A phenylalanine stands out at this site, a flat, greasy ring on a helix it shares with lysine, arginine and methionine. It belongs to the target, a DUF4274 domain-containing protein from Roseovarius, possibly represented here by just one domain. The binder is a three-helix minibinder of 64 residues. Every structure and outcome below is a model's prediction, plausible but never verified by measurement.

Target sequence: MQSFERFNWAESSPDEQLEMLRKASPRQLRSLARRYDWKTYPETVLSWIMSQRCIDLGTAVTVFFNGEPERFNYIPKRDLPKGFHRTVRVLDNILLRMNSGYYRSQVTKPLPIDDRLDWWMDNQAQDARERRRGRWEIEKSVLVQLETQSGMVVTECERDEPEQANLHSALRRSANPVRAFKQRMNMAARAS

Starting binder: SFLEELNPDGDPDRNFLIMMDALSDMRKRGRNPTAEEAAAFLKVMKNFSDAQLLTFARQGARLP

A model of the two together, with the target as the first chain:
């Protein structure tokens, strides 16, 4: 049996990867999930990893964002190139499991919360205010569960989200993000 | 570079994904677009849907 550390992930087949992964410890699986390249075998190998009970909620959030869901969040599935349908299906399944409580928080040694979560939740709150809905909505229970681990204090009211909610209201940079970005690009284009 | 992959008059959905990948790469490298890249963004964005514009601009706000 080839050792886990010597295994050539870049040049292995999905069946070879699965054979190695079935022997992996829970710690190895969580580490691999966080590093797994979504361009490799998302629907065969990554989906298998993300079905394992040892995958904690923090790991699931990181894997979800490694899939770059922002690319597809506002685009109907019928308008996506077919080559991305596998990626979208895996993202759908991870989010469903996140929202349904399939993944649990790790309570003894919590991993850092992925900083992409705050950015996503700010956008999601803005969408709600403007009556807009993306494909994936992360339930507040996910945020509450992650923030209560290891001594973090959390309230469940939207306006009681920590400093991010107050900064979001005060900054106003998201009021018209398209206009702001176009202005920035016009300035950059004239710099030559 | 992504500029060579773009066809400004082509499929806007394909162009959108190319530009999103480019924006992601710029953010990961901590760099801003060049003048040529910014001009290309503005030109191709004219053909984006409202959803594509919102998505692209939100990612663009994360540039340094």
């Amino acid at each position: 049996m080839q050792s886990f550390e010597r295994f050539n992930w870049a040049e292995s087949s999905p069946d070879e990867q699965l054979e190695m992964l079935r022997k992996a410890s829970p710690r190895q699986l969580r580490s691999l999930a966080r590093r797994y390249d979504w361009k490799t075998y998302p629907e065969t190998v990554l989906s298998w990893i993300m079905s394992q009970r040892c995958i904690d909620l923090g790991t699931a959030v990181t894997v979800f964002f490694n899939g770059e869901p922002e690319r597809f969040n506002y685009i109907p599935k019928r308008d996506l190139p077919k080559g991305f349908h596998r990626t979208v299906r895996v993202l759908d399944n991870i989010l469903l499991r996140m929202n349904s409580g399939y993944y649990r928080s790790q309570v003894t040694k919590p991993l850092p919360i992925d900083d992409r979560l705050d950015w996503w939740m700010d956008n999601q709150a803005q969408d709600a205010r403007e009556r807009r809905r993306g494909r994936w909505e992360i339930e507040k229970s996910v945020l509450v569960q992650l923030e209560t681990q290891s001594g973090m204090v959390v309230t469940e009211c939207e306006r009681d989200e920590p400093e991010q909610a107050n900064l979001h209201s005060a900054l106003r940079r998201s009021a018209n993000p398209v206009r702001a970005f176009k202005q920035r690009m016009n300035m950059a284009a004239r710099a030559s | 570079s992504f500029l060579e992959e773009l066809n400004p008059d082509g499929d806007p959905d394909r162009n959108f994904l190319i530009m999103m990948d480019a924006l992601s790469d710029m953010r990961k490298r901590g760099r801003n677009p060049t003048a040529e890249e910014a001009a290309a963004f503005l030109k191709v964005m004219k053909n984006f849907s409202d959803a594509q514009l919102l998505t692209f601009a939100r990612q663009g706000a994360r540039l340094p």

That phenylalanine is target F181. In the starting complex, binder helices 2 and 3 lie against its helix, while helices 1 and 3 reach a second patch around target R71 and Y74. Each round makes one or more swaps in the parent, the best design so far. Residues numbered up to 64 are the binder's, and all higher numbers are the target's.

## Round 1: N7D+K28R+P64Q

Loop residue N7 has no lasting target contact, K28 on helix 1 forms a salt bridge with target E68, and the backbone of terminal P64 hydrogen-bonds to target R184. As a result of these swaps, predicted affinity increases, and this design becomes the parent.

D7 stays clear of the target, R28 only grazes E68, and Q64 keeps the backbone bond. Binder R58 gains a hydrogen bond to the backbone of target N123, while Q59 loses its hold on target E70 and W119. These contacts do not readily explain the gain.

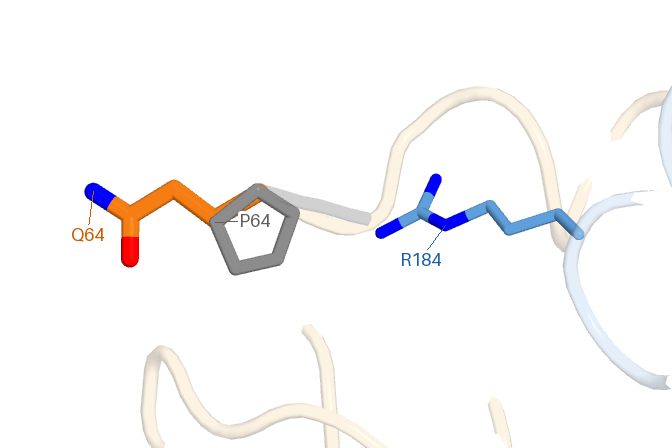
P64Q beside target R184, with the old side chain gray, the new one orange and the target's residues blue. Throughout, dashed lines are the polar contacts of just the one model drawn; the text goes by what most predictions agree on, which may be fewer bonds.

## Round 2: L54N+T55W+R62K

All three sit on helix 3. L54 rests against target R132, T55 brushes E70 and Y74, and R62 lies on W119 and the like-charged R116. The predicted call is much worse, so the parent stays.

The model cannot place this variant reliably, leaving no new contacts to read. Asparagine gives up leucine's greasy surface and tryptophan may be too large for its slot, but the swaps cannot be judged separately.

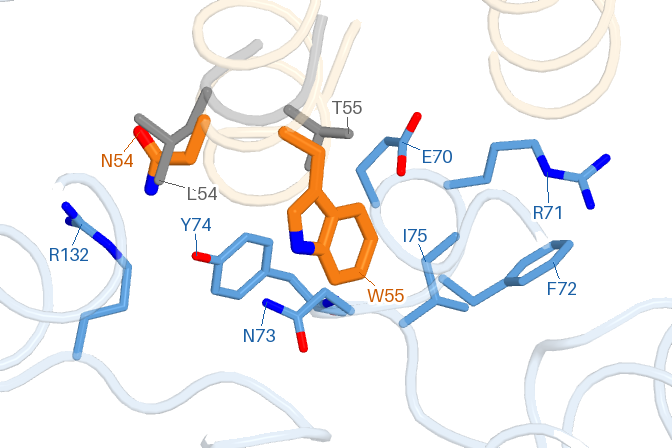
T55W and L54N laid onto the parent's pose, near target E70, Y74 and R132.

## Round 3: M45Q+A51S+G60Y

M45 on helix 2 presses against target F181 and K182. On helix 3, A51 lightly touches Y74, and G60 skims F181 and R184. If these swaps are applied, binding is expected to drop sharply, and they are set aside.

No dependable complex emerges. Glutamine may be too polar a cover for F181, or tyrosine may crowd a spot where glycine needs almost no room.

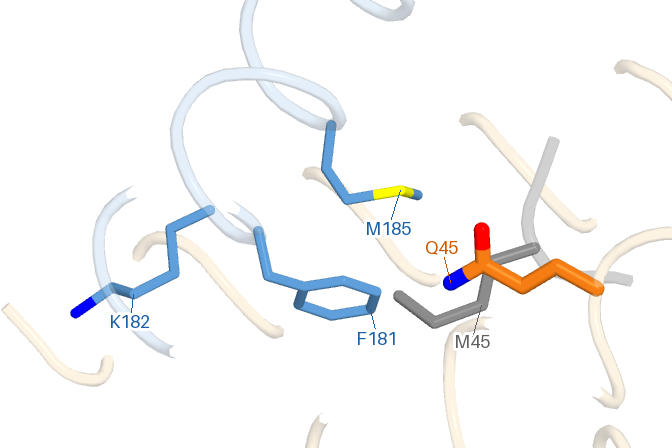
M45Q with target F181, K182 and M185.

## Round 4: R27H+R28K

On helix 1, R27 makes no stable target contact and R28 just reaches target E68. If tested, this pair should come out about level with the parent, which is kept.

Neither new residue engages the target, and binder R58 loses its bond to the N123 backbone. Restoring lysine at 28 does not restore its salt bridge, which suggests that this end of the helix contributes little.

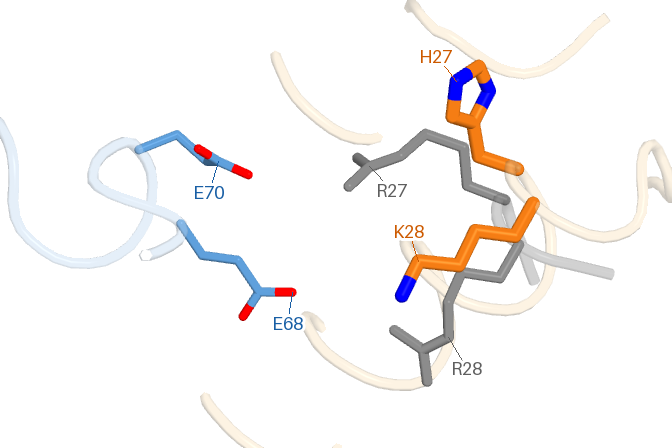
R28K and R27H near target E68 and E70.

## Round 5: L17E+T55D

L17 on helix 1 leans on target F84, and T55 sits at the edge of E70 and Y74. Predicted binding after these swaps is greatly reduced, and both are dropped.

The variant has no trustworthy pose. Either acid could be responsible, since glutamate would bring charge against an aromatic ring and aspartate would approach the acidic E70.

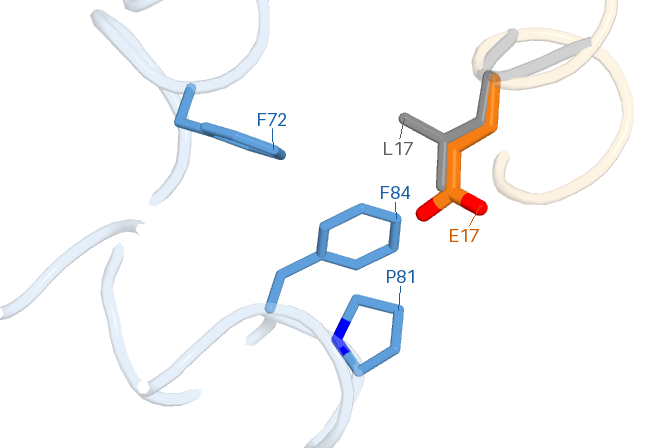
L17E laid onto the parent's pose, beside target F72, P81 and F84.

## Round 6: F16N+A51G+G60E

These positions make only light contacts: F16 on helix 1 with target R71 and I75, A51 with Y74, and G60 with F181 and R184. With the three swaps, computed affinity falls steeply, so the parent is unchanged.

The binder shifts. N16 loses touch with the target, G51 still grazes Y74, and E60 meets F181 and forms a salt bridge with R184. Binder L23 also reaches F181, but N32 loses its hydrogen bond to R184 and A57 leaves V178. A new salt bridge need not mean a better design, perhaps because making room for it disturbs other contacts. Glycine at 51 may also weaken the helix.

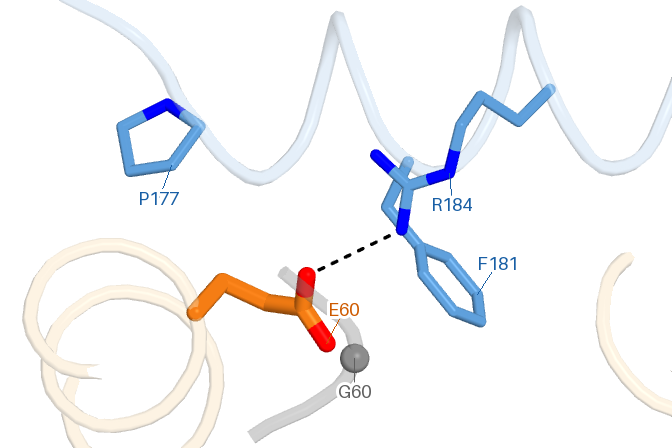
G60E with target P177, F181 and R184, the old binder laid onto the new pose.

## Round 7: F56V

F56 on helix 3 lies against target F181. The model's call on F56V is better, and the variant takes over as parent.

Valine hardly reaches F181, but M19 and L23 from binder helix 1 now settle against that ring. Binder R58 gains a backbone hydrogen bond to target W119, while F41 loses contact with M185. This lone swap earns the credit, probably because a smaller side chain lets helix 1 close around F181.

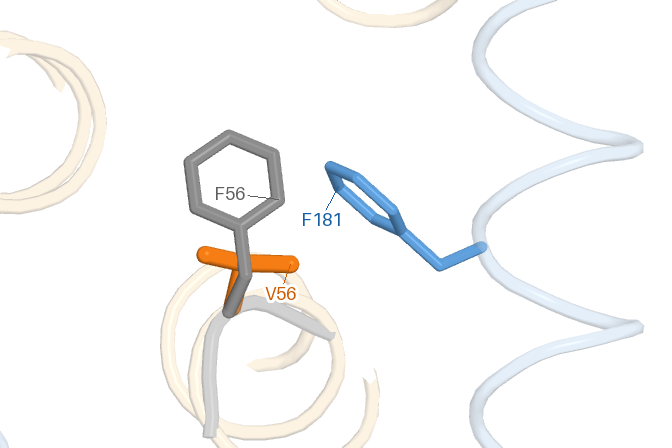
F56V next to target F181.

## Round 8: A61E

A61, near the end of helix 3, has no consistent target partner. If A61E is applied, predicted binding stays about flat, and the swap is not kept.

E61 lies against target R173 and forms a salt bridge with it. Binder R58 adds a hydrogen bond to N123, but also ends up near the positive R173. Exposed salt bridges often yield little, because water already satisfies both charges, and that may apply here.

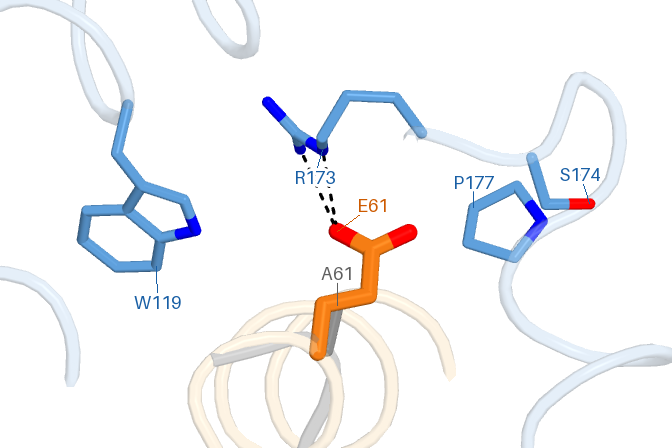
A61E among target W119, R173, S174 and P177.

## Round 9: L17D+L54V+R58E

L17 now lightly touches target F72, P81 and F84, and L54 rests on R132. R58, on helix 3, hydrogen-bonds to Y74, W119, N123 and Q126 and pairs with D127, though it sits near the positive R132. If tested, this variant should finish far behind the parent, so it is discarded.

The pose moves. D17 and E58 find no stable partners, V54 merely brushes target V178, and binder M20 comes away from E70 and R71. Reversing the charge beside D127 is a plausible cause, as is another acid at 17.

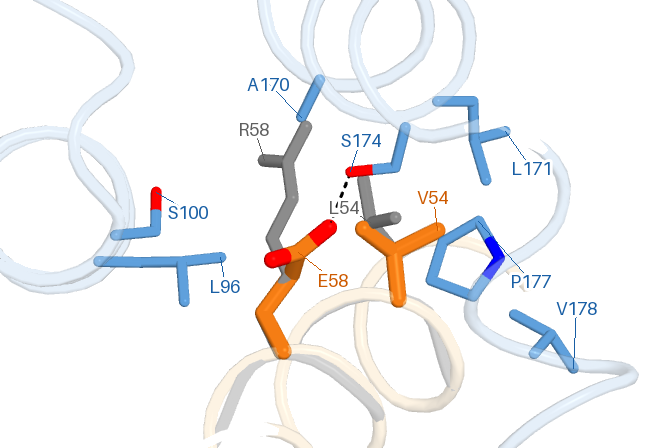
R58E and L54V near target L171, S174, P177 and V178, the old binder laid onto the new pose.

## Round 10: F16L+A39V

F16 just touches target R71, and A39 on helix 2 just touches A189. Modelled binding after the pair is essentially unchanged, and the parent stands.

L16 nestles against I75 and V39 against A189, while binder L42 loses contact with target K182. These modest hydrophobic swaps seem tolerated, with gains and losses roughly cancelling.

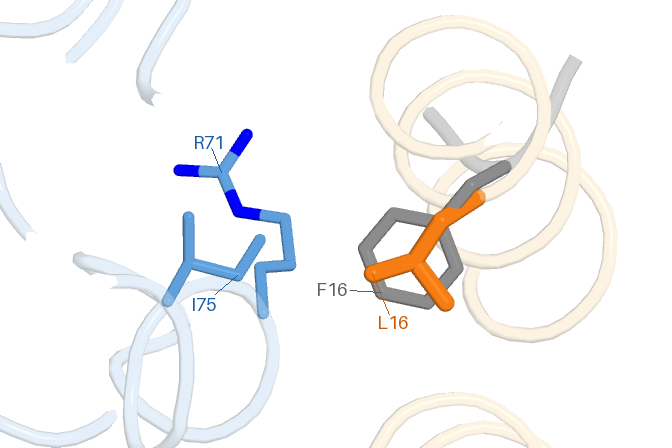
F16L with target R71 and I75.

## Round 11: A57F+Q59Y+L63E

A57 on helix 3 fits against target P177, V178 and F181. Nearby Q59 skims E70 and W119, and L63 in the tail skims R184. These swaps bring a large decrease in predicted affinity and are not carried forward.

F57 keeps alanine's partners, Y59 hydrogen-bonds to E68 and lies along E70 and R71, and E63 stays marginal. Binder F16, S24 and V56 gain contacts, but M20 leaves target E70, L23 leaves F181, and N32 loses R184. The added rings may wedge apart a close fit, though neither is tested alone.

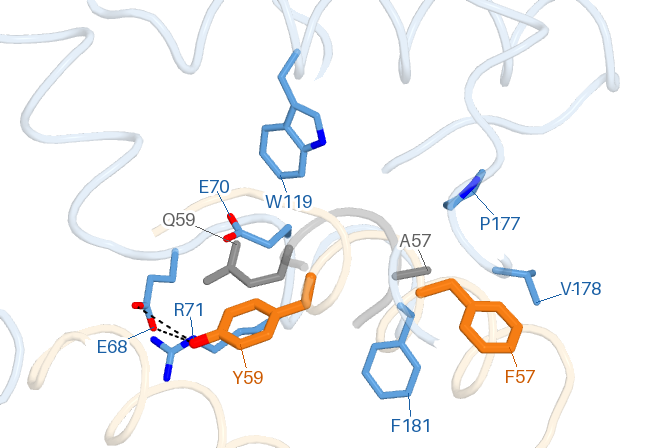
A57F and Q59Y with target E68, E70, R71, P177, V178 and F181.

## Round 12: M20F+R58Q

M20 on helix 1 lies across target E70 and R71. R58 holds its hydrogen-bond network and its salt bridge to D127, still close to R132. The computed call is better, and this design is the new parent.

F20 keeps methionine's partners. Q58 hydrogen-bonds to Y74 and N123 and rests on the Y74 ring, giving up the salt bridge. Binder D21 now pairs with target R71, and T55 also meets R71. A flat ring can suit an arginine neighbour, and neutral glutamine avoids repulsion from R132, so either swap or both may help.

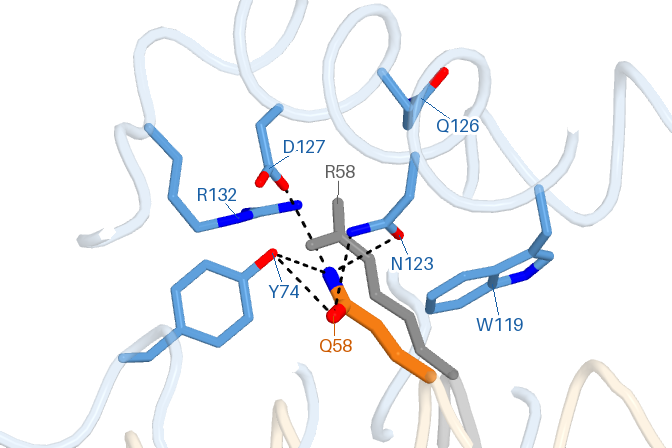
R58Q among target Y74, N123, Q126, D127 and R132.

## Round 13: F16K+R62S

F16 grazes target R71 and F72, while R62 now forms a salt bridge with E70 and lies on W119. If both swaps are made, binding is predicted to go down sharply, so the parent remains.

The model finds no convincing placement. Serine is too short to stand in for arginine, and lysine would put a positive charge near R71. Either could account for the loss.

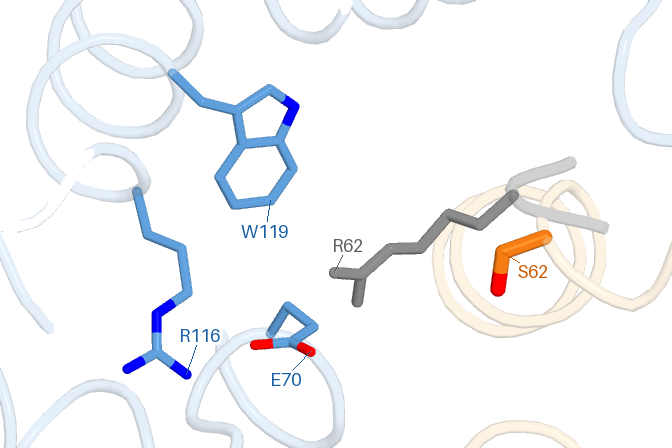
R62S with target E70, R116 and W119.

## Round 14: D21T+A35S+L54Q

D21 on helix 1 pairs with target R71 despite the nearby acidic E68. A35 on helix 2 sits against A189, and L54 against Y74 and R132. If tested, this trio should trail the parent by a wide margin, and it is left behind.

The binder changes position. T21 loses contact, S35 stays on A189, and Q54 moves to V178. Binder A51 and Q58 lose their packing and hydrogen bond, respectively, with Y74, and T55 leaves R71. Losing the salt bridge or the leucine probably loosens this whole patch.

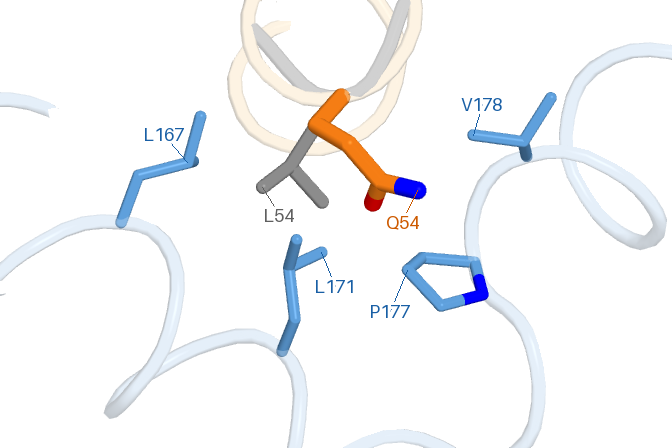
L54Q near target L167, L171, P177 and V178, the old binder laid onto the new pose.

## Round 15: D13V

D13 on helix 1 sits at the fringe of target D79 and P81. Predicted binding after D13V is reduced, and the swap is not adopted.

V13 rests against I75 and D79, and binder F16, L17 and F20 gain contacts with target R71, I75 and E68, respectively. However, D21 loses its salt bridge to R71 and L54 loses Y74. The added packing apparently does not repay those losses.

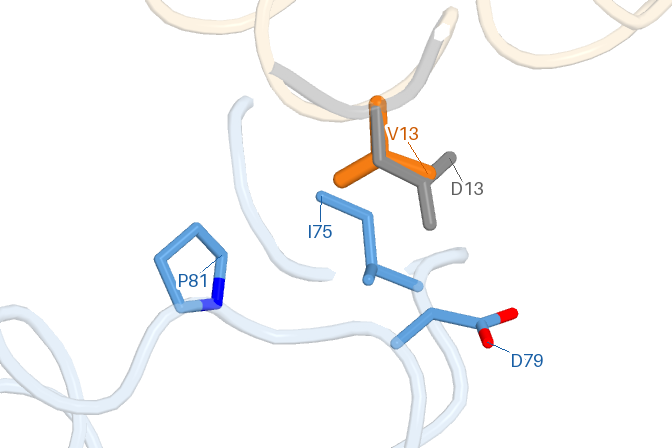
D13V with target I75, D79 and P81, the old binder laid onto the new pose.

## What this target wants

The best design overall comes from round 12 and carries N7D+M20F+K28R+F56V+R58Q+P64Q. It is predicted to bind far better than the start, with a confidently modelled interface.

Final binder: SFLEELDPDGDPDRNFLIMFDALSDMRRRGRNPTAEEAAAFLKVMKNFSDAQLLTVAQQGARLQ

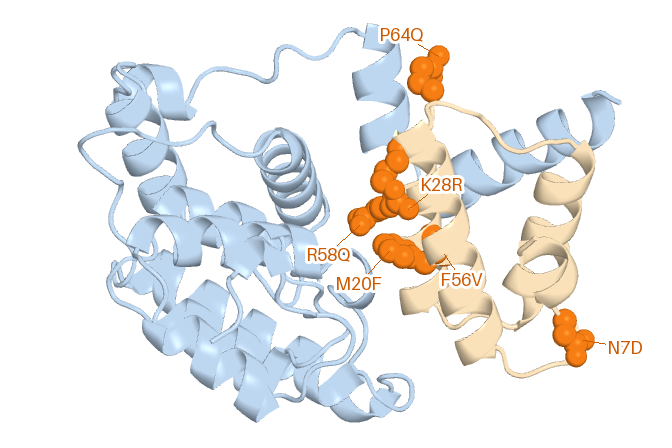
The whole final complex, with the target pale blue, the binder pale orange and the side chains that differ from the start as orange spheres.

The predictions favor a close hydrophobic fit around target F181, supplied by binder M19, L23, M45 and A57, with valine rather than phenylalanine at 56. Binder P33, A35, A38, L42 and L53 extend that surface from target V178 to A189, although most were never varied. Binder N32 and the G60 backbone hydrogen-bond to target R184.

At the second patch, the favored design has a greasy L17 against target F72, P81 and F84, aromatic F20 and acidic D21 at R71, and L54 and neutral, polar Q58 at Y74. The long, positive R62 spans target E70 and W119.

The predictions disfavor valine at 13. They also argue against acids at 17 or 58, polar residues at 16, 45 or 54, bulky rings at 55, 57, 59 or 60, and replacing R62, though all of that evidence comes from combined swaps. Above all, they favor keeping both patches seated over adding a contact at the rim.